# Substitutions in a minibinder against chorismate mutase

The binder covers a surface of a Halomonadaceae chorismate mutase formed by two helical stretches and the loops that follow them. This patch mixes hydrophobic and polar side chains with exposed backbone groups. The 82-residue minibinder meets it mainly through its first two helices.

Target sequence: MSLRKTLPIHSGRWLAIALALLLAGCQMQPPEPPDEDKAAIDRMLGLIDERLDVAPLVAQSKWNSGAPIEAPEREAQILDQVAEDAEAAGVDEDFARRFFEKQFEASKQIQRRLHHQWLQEGRSTFADPPDLAEEVRPVLDRLTPQLIEALADIQRIAEVEGAGRYLERRATELIQDDFDGEPRDVSIQPLVERLTP

Starting binder sequence: MEESEDEKLYRAVAKRLIEIIESKRKEGKSKKEIKKAIEHFLELVEDFKEETDPEDFEKLIEKLKRLIKALMNDEDFESEFN

A model of the two together, with the target as the first chain:
């Protein structure tokens, strides 16, 4: 007892039509965002990469001092300021808060992975640690308002088809990651959630 | 003479712990602040649990507790090291 599930062969024209439809479907390309929107996405990803580059400097300072990587009071203070600045810039407050929460999380993942590696290597105190006030604070002070401006651009293009797919592809090209992609993936998660695939 | 991987880990951990405690003392930090620094350091050491034989890791932790007790005086950590 055998059941055949093949299409009838009587109509060669129907088979040719079905094949042509398959070939046409295979040649369709997914939508791409316009060049202006690609540029906005690339700018955001570059800013994220710059901010994540601060994490090794913070890790070195905390390695020397023995301070905790977790800084919930400092993070809450920054989030309150971000919420005010986002409102002033017309950016959804919850979107901005979630975005910066993920920047903190990604940074802490980098710091923890570096501390794990340095302990395993038997590394002693760094002889010339970064000066957080001179080397870190100015970078963060510059990046925060730029990131909020970039969030406004992302918010504006949220409905653009293909924006989310473009962002995910470009993140692997524009955000440096030495840790299996996990800090990078965390850092972009709120953008992926907001943007249309 | 080969040092086992567990012996290398303990030496690295003990060295770093001593450096942290001595640095905090040099800065004039309180007992509470030093205790918090030790607690945070032990959280980092805990990340190695999955990389270490469970019995060897337990021995490592017990050695560290004794080292901390010796470095901090019994009175400093007796009730709070649990």
């Amino acid at each position: 007892m055998s059941l055949r599930k093949t299409l009838p062969i009587h109509s060669g024209r129907w088979l040719a039509i079905a094949l042509a439809l398959l070939l046409a479907g295979c040649q369709m390309q997914p939508p791409e965002p316009p060049d202006e929107d690609k540029a906005a996405i690339d700018r955001m990803l570059g800013l994220i990469d710059e901010r994540l580059d601060v994490a090794p400097l913070v890790a070195q300072s905390k390695w020397n001092s023995g301070a905790p990587i977790e800084a919930p009071e400092r993070e809450a203070q920054i989030l309150d300021q971000v919420a005010e600045d986002a409102e002033a810039a017309g950016v959804d407050e919850d979107f901005a808060r979630r975005f910066f929460e993920k920047q903190f999380e990604a940074s802490k993942q980098i710091q923890r992975r570096l501390h794990h590696q340095w302990l395993q290597e038997g590394r002693s105190t760094f002889a010339d640690p970064p000066d957080l006030a001179e080397e870190v604070r100015p970078v963060l002070d510059r990046l925060t308002p730029q990131l909020i401006e970039a969030l406004a651009d992302i918010q504006r293009i949220a409905e653009v088809e293909g924006a989310g797919r473009y962002l995910e592809r470009r993140a692997t090209e524009l955000i440096q990651d030495d840790f299996d992609g996990e800090p990078r993936d965390v850092s972009i998660q709120p953008l992926v959630e907001r943007l249309t695939p | 003479m080969e040092e086992s991987e567990d012996e290398k880990l303990y030496r690295a951990v003990a060295k770093r712990l001593i450096e942290i405690i001595e640095s905090k003392r040099k800065e004039g930090k309180s007992k509470k602040e030093i205790k918090k620094a030790i607690e945070h350091f032990l959280e980092l050491v805990e990340d190695f649990k999955e990389e270490t034989d469970p019995e060897d890791f337990e021995k490592l932790i017990e050695k560290l507790k004794r080292l901390i007790k010796a470095l901090m005086n019994d009175e400093d950590f007796e009730s709070e090291f649990n």

Every structure and binding verdict here comes from computation, not experiment. Each variant is built on, and compared with, the best design so far, called the working design. Substitutions are always in the binder.

## Ile20Leu

Q: What does Ile20Leu, in helix 1, do to the starting design?

A: It is predicted to strengthen binding, and the variant becomes the working design. Ile20 makes no consistent target contact, whereas leucine grazes the target's Asn64, Ser65 and Gly66. Elsewhere, binder Lys15 gains a hydrogen bond to target Ser124, and binder Asp47 a salt bridge with target Arg112. Leucine branches farther from the backbone and suits helices well, which may help the binder settle.

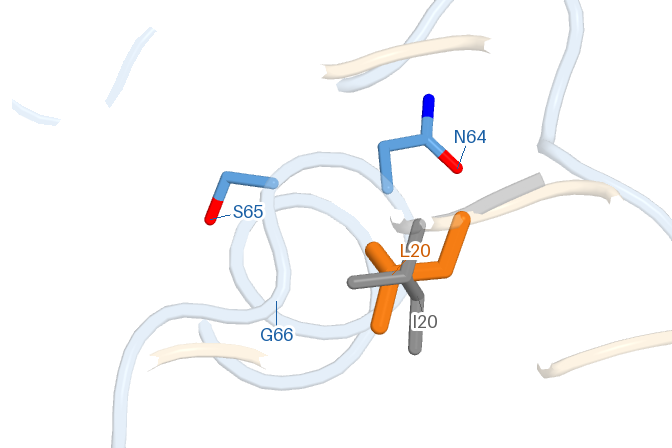
Ile20Leu beside target Asn64, Ser65 and Gly66, with the old side chain gray, the new one orange and target residues blue. Here and below, any dashes link polar atoms that lie close in one sampled model; some don't hold up in repeat predictions, and the text doesn't count them.

## His40Asn and Glu51Gln

Q: How does His40Asn in helix 2 fare with Glu51Gln in the following loop?

A: Predicted binding is about the same, so neither is carried forward. Asn40 keeps histidine's contact with target Pro68 and adds a hydrogen bond to the backbone of target Gly66. Gln51 loses glutamate's hydrogen bond to target His116, which binder Asp47 now bonds to instead. Gains and losses may cancel.

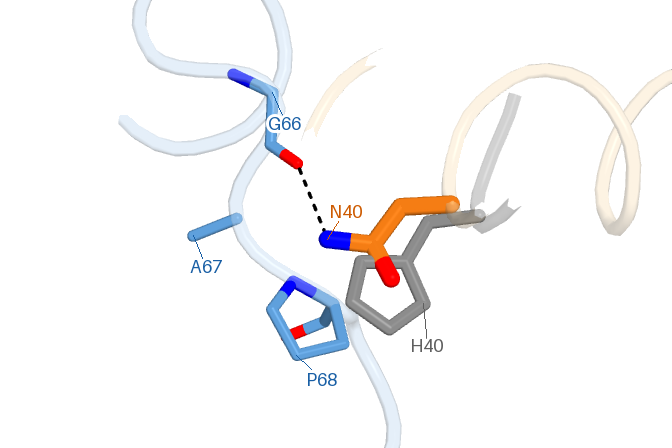
His40Asn with target Gly66, Ala67 and Pro68.

## Leu44Met

Q: What follows from Leu44Met, in helix 2?

A: The variant is predicted to bind far more weakly and is dropped. Leucine rests against the target's His115 and Leu119; methionine keeps both and also reaches Trp63. These contacts do not explain the decline, though a flexible chain may fill the space less snugly than a compact, branched one.

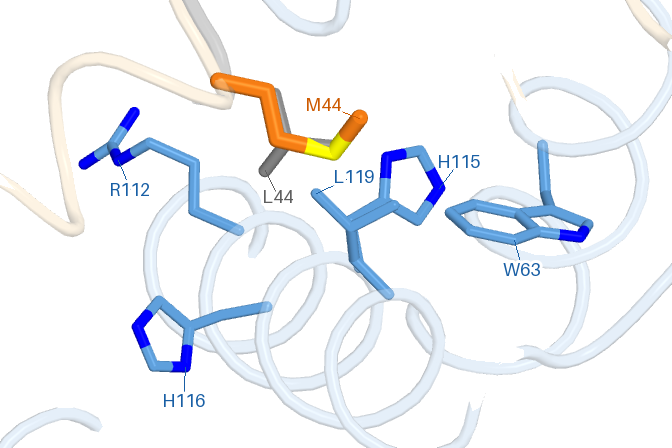
Leu44Met among target Trp63, Arg112, His115, His116 and Leu119.

## Phe41Val and Leu44Arg

Q: What happens when helix 2 takes both Phe41Val and Leu44Arg?

A: Predicted binding is much worse, and the pair is discarded. Both positions lose contact with target Leu119, as does binder Val13. Arg44 lies against the target's Ile69, Arg112 and His115 and forms a salt bridge with Glu70. However, binder Glu43 now sits near the like-charged Glu70, and binder Asp47 loses its salt bridge. Uncovering the hydrophobic Leu119 is a plausible cost, but neither substitution can be blamed alone.

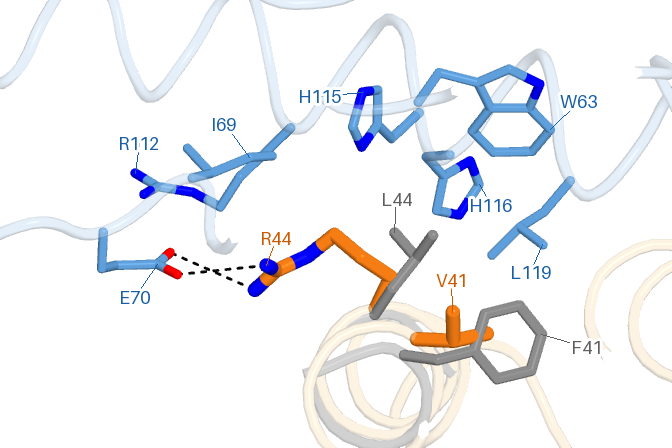
Phe41Val and Leu44Arg with target residues including Glu70, Arg112, His115 and Leu119.

## Phe48His

Q: How does Phe48His, near the end of helix 2, compare with the working design?

A: It is far inferior by the score, so phenylalanine stays. Both rings lie against the target's His116, Leu119 and Gln120, but histidine is smaller and more polar, probably making a poorer cover for this patch. Binder Asp47 also loses its salt bridge, and binder Glu43 comes close to the like charge of target Glu70.

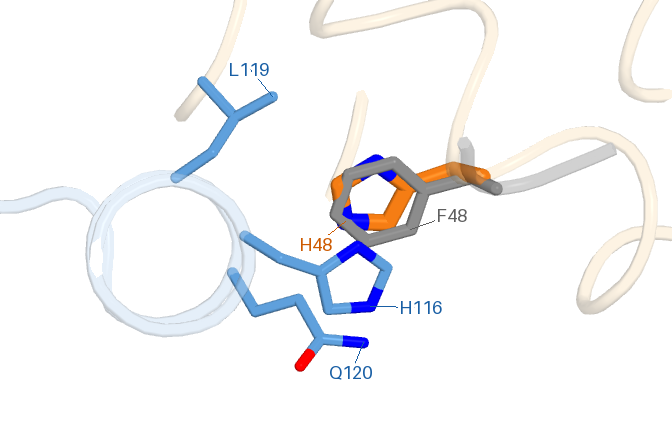
Phe48His against target His116, Leu119 and Gln120.

## Asp47Tyr

Q: What is the effect of Asp47Tyr, in helix 2?

A: It is predicted to weaken binding greatly and is not kept. Aspartate forms a salt bridge with target Arg112. Tyrosine hydrogen-bonds to that arginine and rests against it, but carries no charge. This suggests that charge pairing matters more here than added contact area.

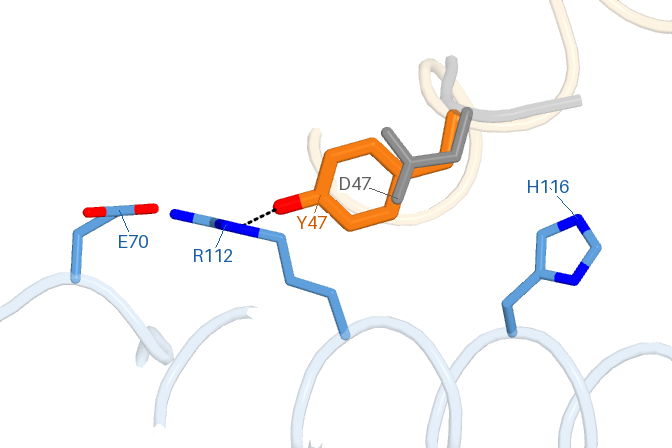
Asp47Tyr near target Glu70, Arg112 and His116.

## Phe48Leu

Q: Where does Phe48Leu leave the design?

A: It is predicted to bind much worse, and the working design stands. Leucine still meets the target's His116, Leu119 and Gln120, while binder Arg16 loses contact with Leu119. Hydrophobicity alone seems insufficient at position 48, where a broad, flat ring may fit more closely.

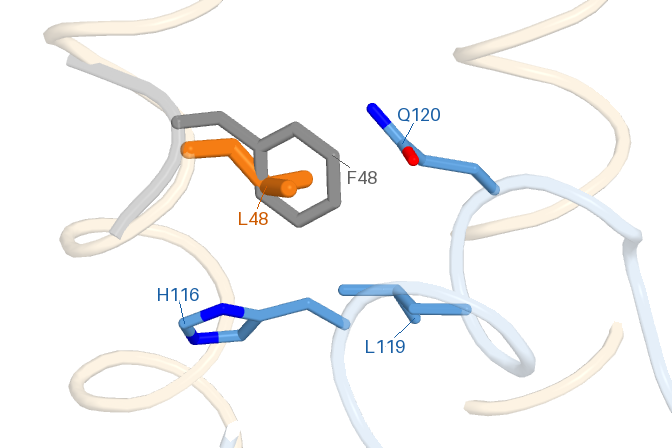
Phe48Leu against target His116, Leu119 and Gln120.

## Val45Glu

Q: What comes of Val45Glu, in helix 2?

A: The variant is far inferior by the score and is set aside. Valine only brushes target Leu119, yet with glutamate the model cannot place the binder reliably. A charge beside this hydrophobic cluster may be costly to bury, or may disturb the binder's own packing.

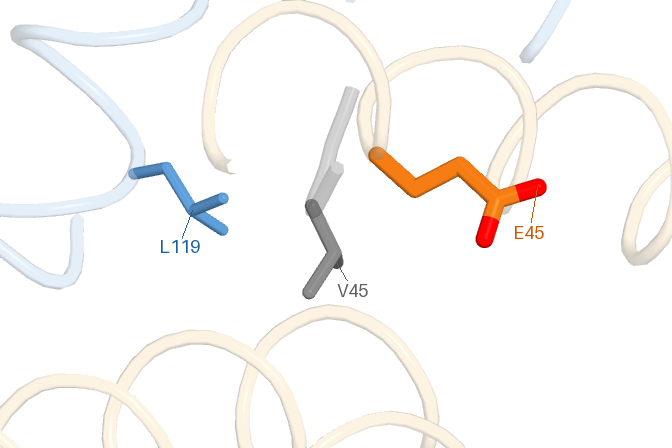
Val45Glu near target Leu119.

## Arg16Ile

Q: How does the design respond to Arg16Ile, in helix 1?

A: Predicted binding weakens sharply, so arginine is retained. Arg16 lies along the target's Trp63 and Leu119 and hydrogen-bonds to Thr125 and the Trp63 backbone. With isoleucine, no dependable complex emerges. The likely reason is that isoleucine has neither arginine's reach nor its hydrogen-bonding tip.

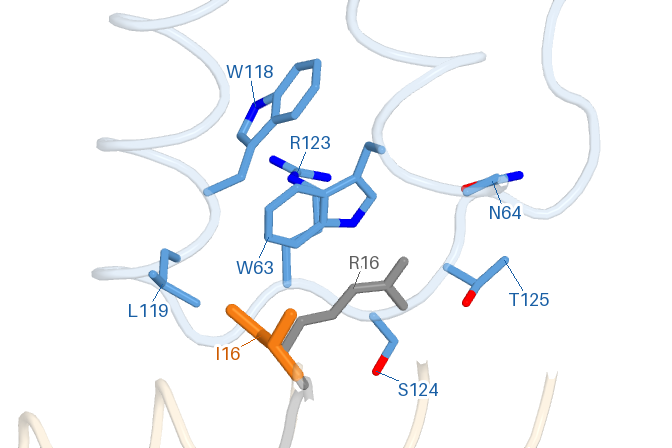
Arg16Ile laid onto the earlier design's pose, with target residues including Trp63, Leu119 and Thr125.

## Ala12Ile and Phe48Tyr

Q: What results from Ala12Ile in helix 1 together with Phe48Tyr?

A: The pair is predicted to bind far more weakly and goes no further. Ile12, like alanine, only skims the target's Leu119, Gln120 and Gly122. Tyr48 keeps the ring contacts and adds hydrogen bonds to the backbone of target His116 and Gln120. Meanwhile, binder Lys15 loses its bonds to target Gly122 and Ser124, and binder Asp47 its salt bridge. Either larger side chain might shift the binder enough to cause this.

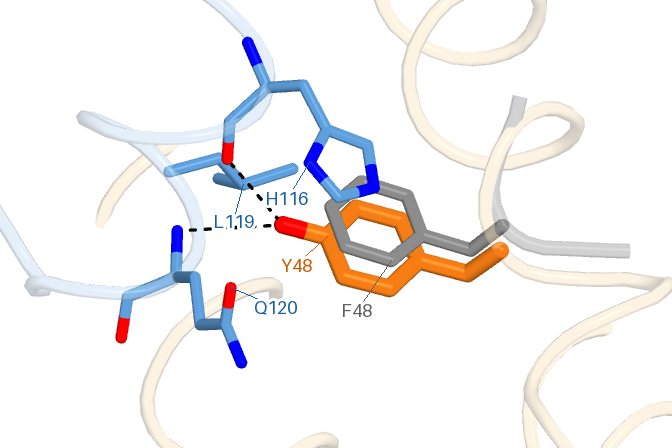
Phe48Tyr with target His116, Leu119 and Gln120.

## Leu20Thr and Phe48Leu

Q: How do Leu20Thr and Phe48Leu perform together?

A: They are predicted to weaken binding severely, and both are rejected. The binder's placement becomes uncertain, so no new contacts can be assigned. Phe48Leu alone scores poorly but still gives a defined complex. This hints that the shorter, polar threonine adds harm where leucine grazes target Asn64, Ser65 and Gly66.

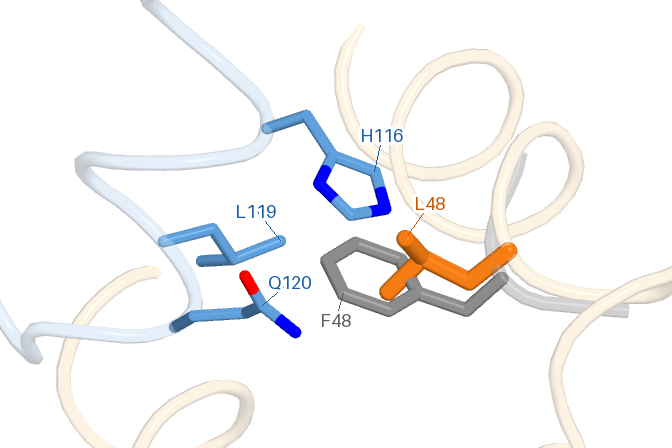
Phe48Leu laid onto the earlier design's pose, beside target His116, Leu119 and Gln120.

## Arg16Trp and Phe48Met

Q: What is the verdict on Arg16Trp with Phe48Met?

A: This variant is far inferior by the score, leaving the working design unchanged. No trustworthy binding arrangement is found. Tryptophan probably cannot reproduce arginine's bonds to target Trp63 and Thr125, and methionine removes the ring that covers target His116, Leu119 and Gln120. Their separate effects are unknown.

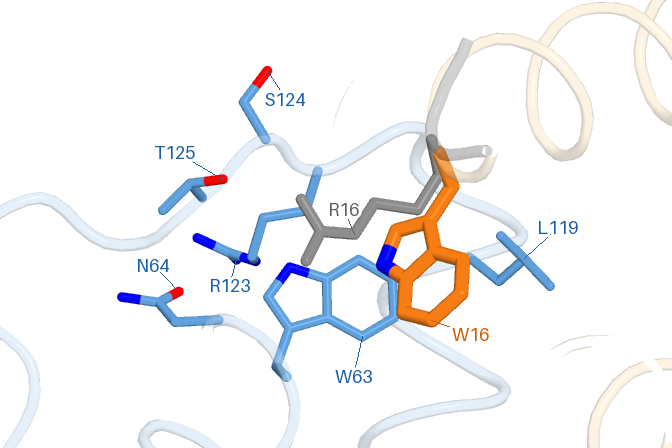
Arg16Trp laid onto the earlier design's pose, with target residues including Trp63, Leu119 and Thr125.

## Ala12Asn and His40Asn

Q: What happens when Ala12Asn is combined with His40Asn?

A: The variant is predicted to bind more tightly, and both substitutions join Leu20 in the working design. Where alanine makes only glancing contact, Asn12 hydrogen-bonds to the backbone of target Gln120 and sits against Gly122. Asn40 again bonds to the backbone of target Gly66 while keeping contact with Pro68. Binder Val13 eases away from target Leu119.

Asparagine's short amide appears well suited to exposed backbone on both sides of the site. Neither substitution is tested alone, so the credit belongs to the pair.

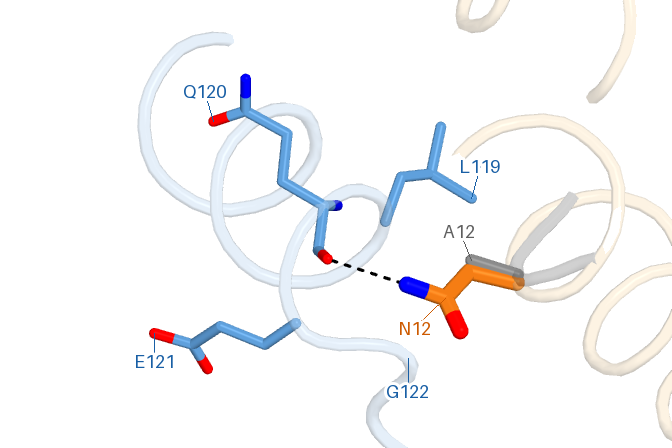
Ala12Asn beside target Leu119, Gln120, Glu121 and Gly122.

## Asn12Tyr and Arg16Ser

Q: How does helix 1 fare with Asn12Tyr and Arg16Ser?

A: Predicted binding is far worse, so Asn12 and Arg16 remain. The model no longer settles on a credible complex. Tyrosine replaces the amide that bonds to target Gln120, and serine is probably too short to span target Trp63 and Thr125. The result agrees with the other Arg16 replacements, though Tyr12 may contribute.

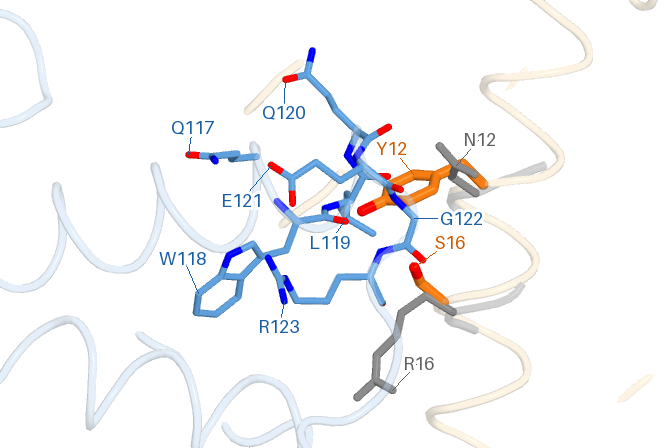
Asn12Tyr and Arg16Ser laid onto the earlier design's pose, with target residues Gln117 through Arg123.

## Phe48Ile

Q: What does Phe48Ile do to the working design?

A: It is predicted to bind worse and is not adopted. Isoleucine keeps contact with target His116 but loses Leu119 and Gln120. Binder Arg16 also leaves Leu119, and binder Glu51 loses its bond to His116. New contacts from binder Val13 to Leu119 and binder Asp47 to His116 apparently do not make up for the missing ring.

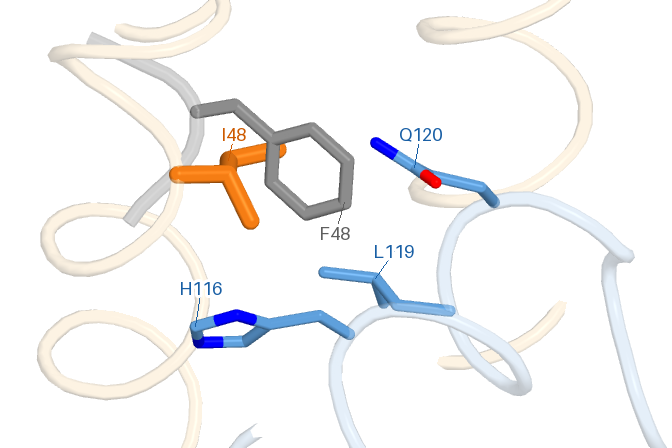
Phe48Ile near target His116, Leu119 and Gln120.

## Val13Thr

Q: What is the outcome of Val13Thr, in helix 1?

A: The variant is about level by the score, so valine stays. Similar in shape, threonine sits against target Leu119, which valine now only grazes. Binder Asn12 also gains a hydrogen bond to the Leu119 backbone. The position seems to tolerate a small polar group without clear benefit.

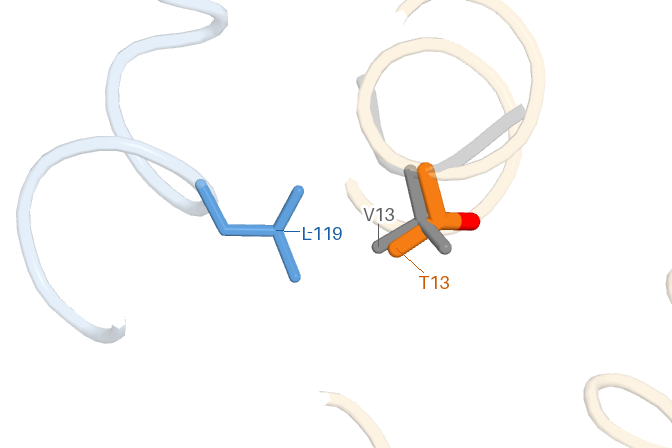
Val13Thr beside target Leu119.

## The final design

The best design overall carries Ala12Asn, Ile20Leu and His40Asn. It is predicted to bind far better than the starting design, and its interface is modelled with confidence.

Final binder sequence: MEESEDEKLYRNVAKRLIELIESKRKEGKSKKEIKKAIENFLELVEDFKEETDPEDFEKLIEKLKRLIKALMNDEDFESEFN

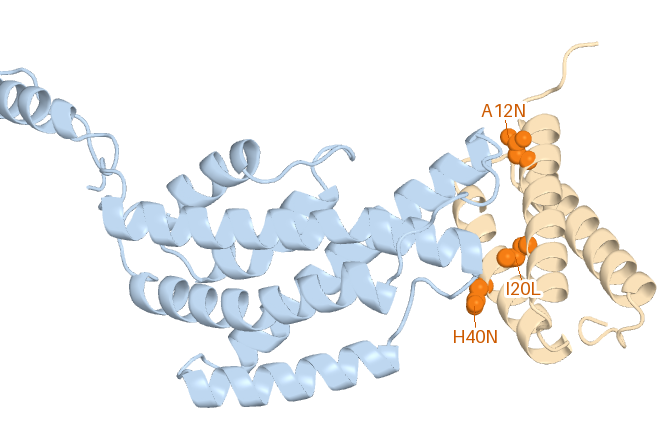
The final complex, with the target pale blue, the binder pale orange and side chains that differ from the start as orange spheres.

## What this target wants from a binder

The predictions favor close hydrophobic cover over the target's His115, His116 and Leu119, supplied by binder Phe41, Leu44 and Phe48. Position 44 does best with leucine and position 48 with phenylalanine, although Phe41 is never varied alone. They also favor the long, hydrogen-bonding Arg16 between target Trp63 and Thr125, and a negative charge at binder position 47 facing target Arg112.

At the edges, the preferred combination is leucine at position 20, beside target Gly66, with asparagines at 12 and 40 bonding to the backbone of target Gln120 and Gly66. Binder Lys15, Glu19, Lys24 and Glu51 add hydrogen bonds in the model, but their individual value is untested.

The predictions argue against replacing Arg16 or Phe48, lengthening Leu44, putting a negative charge at position 45 or removing the one at 47. Extra contacts alone are a poor guide, since several variants gain them and are still predicted to bind much more weakly.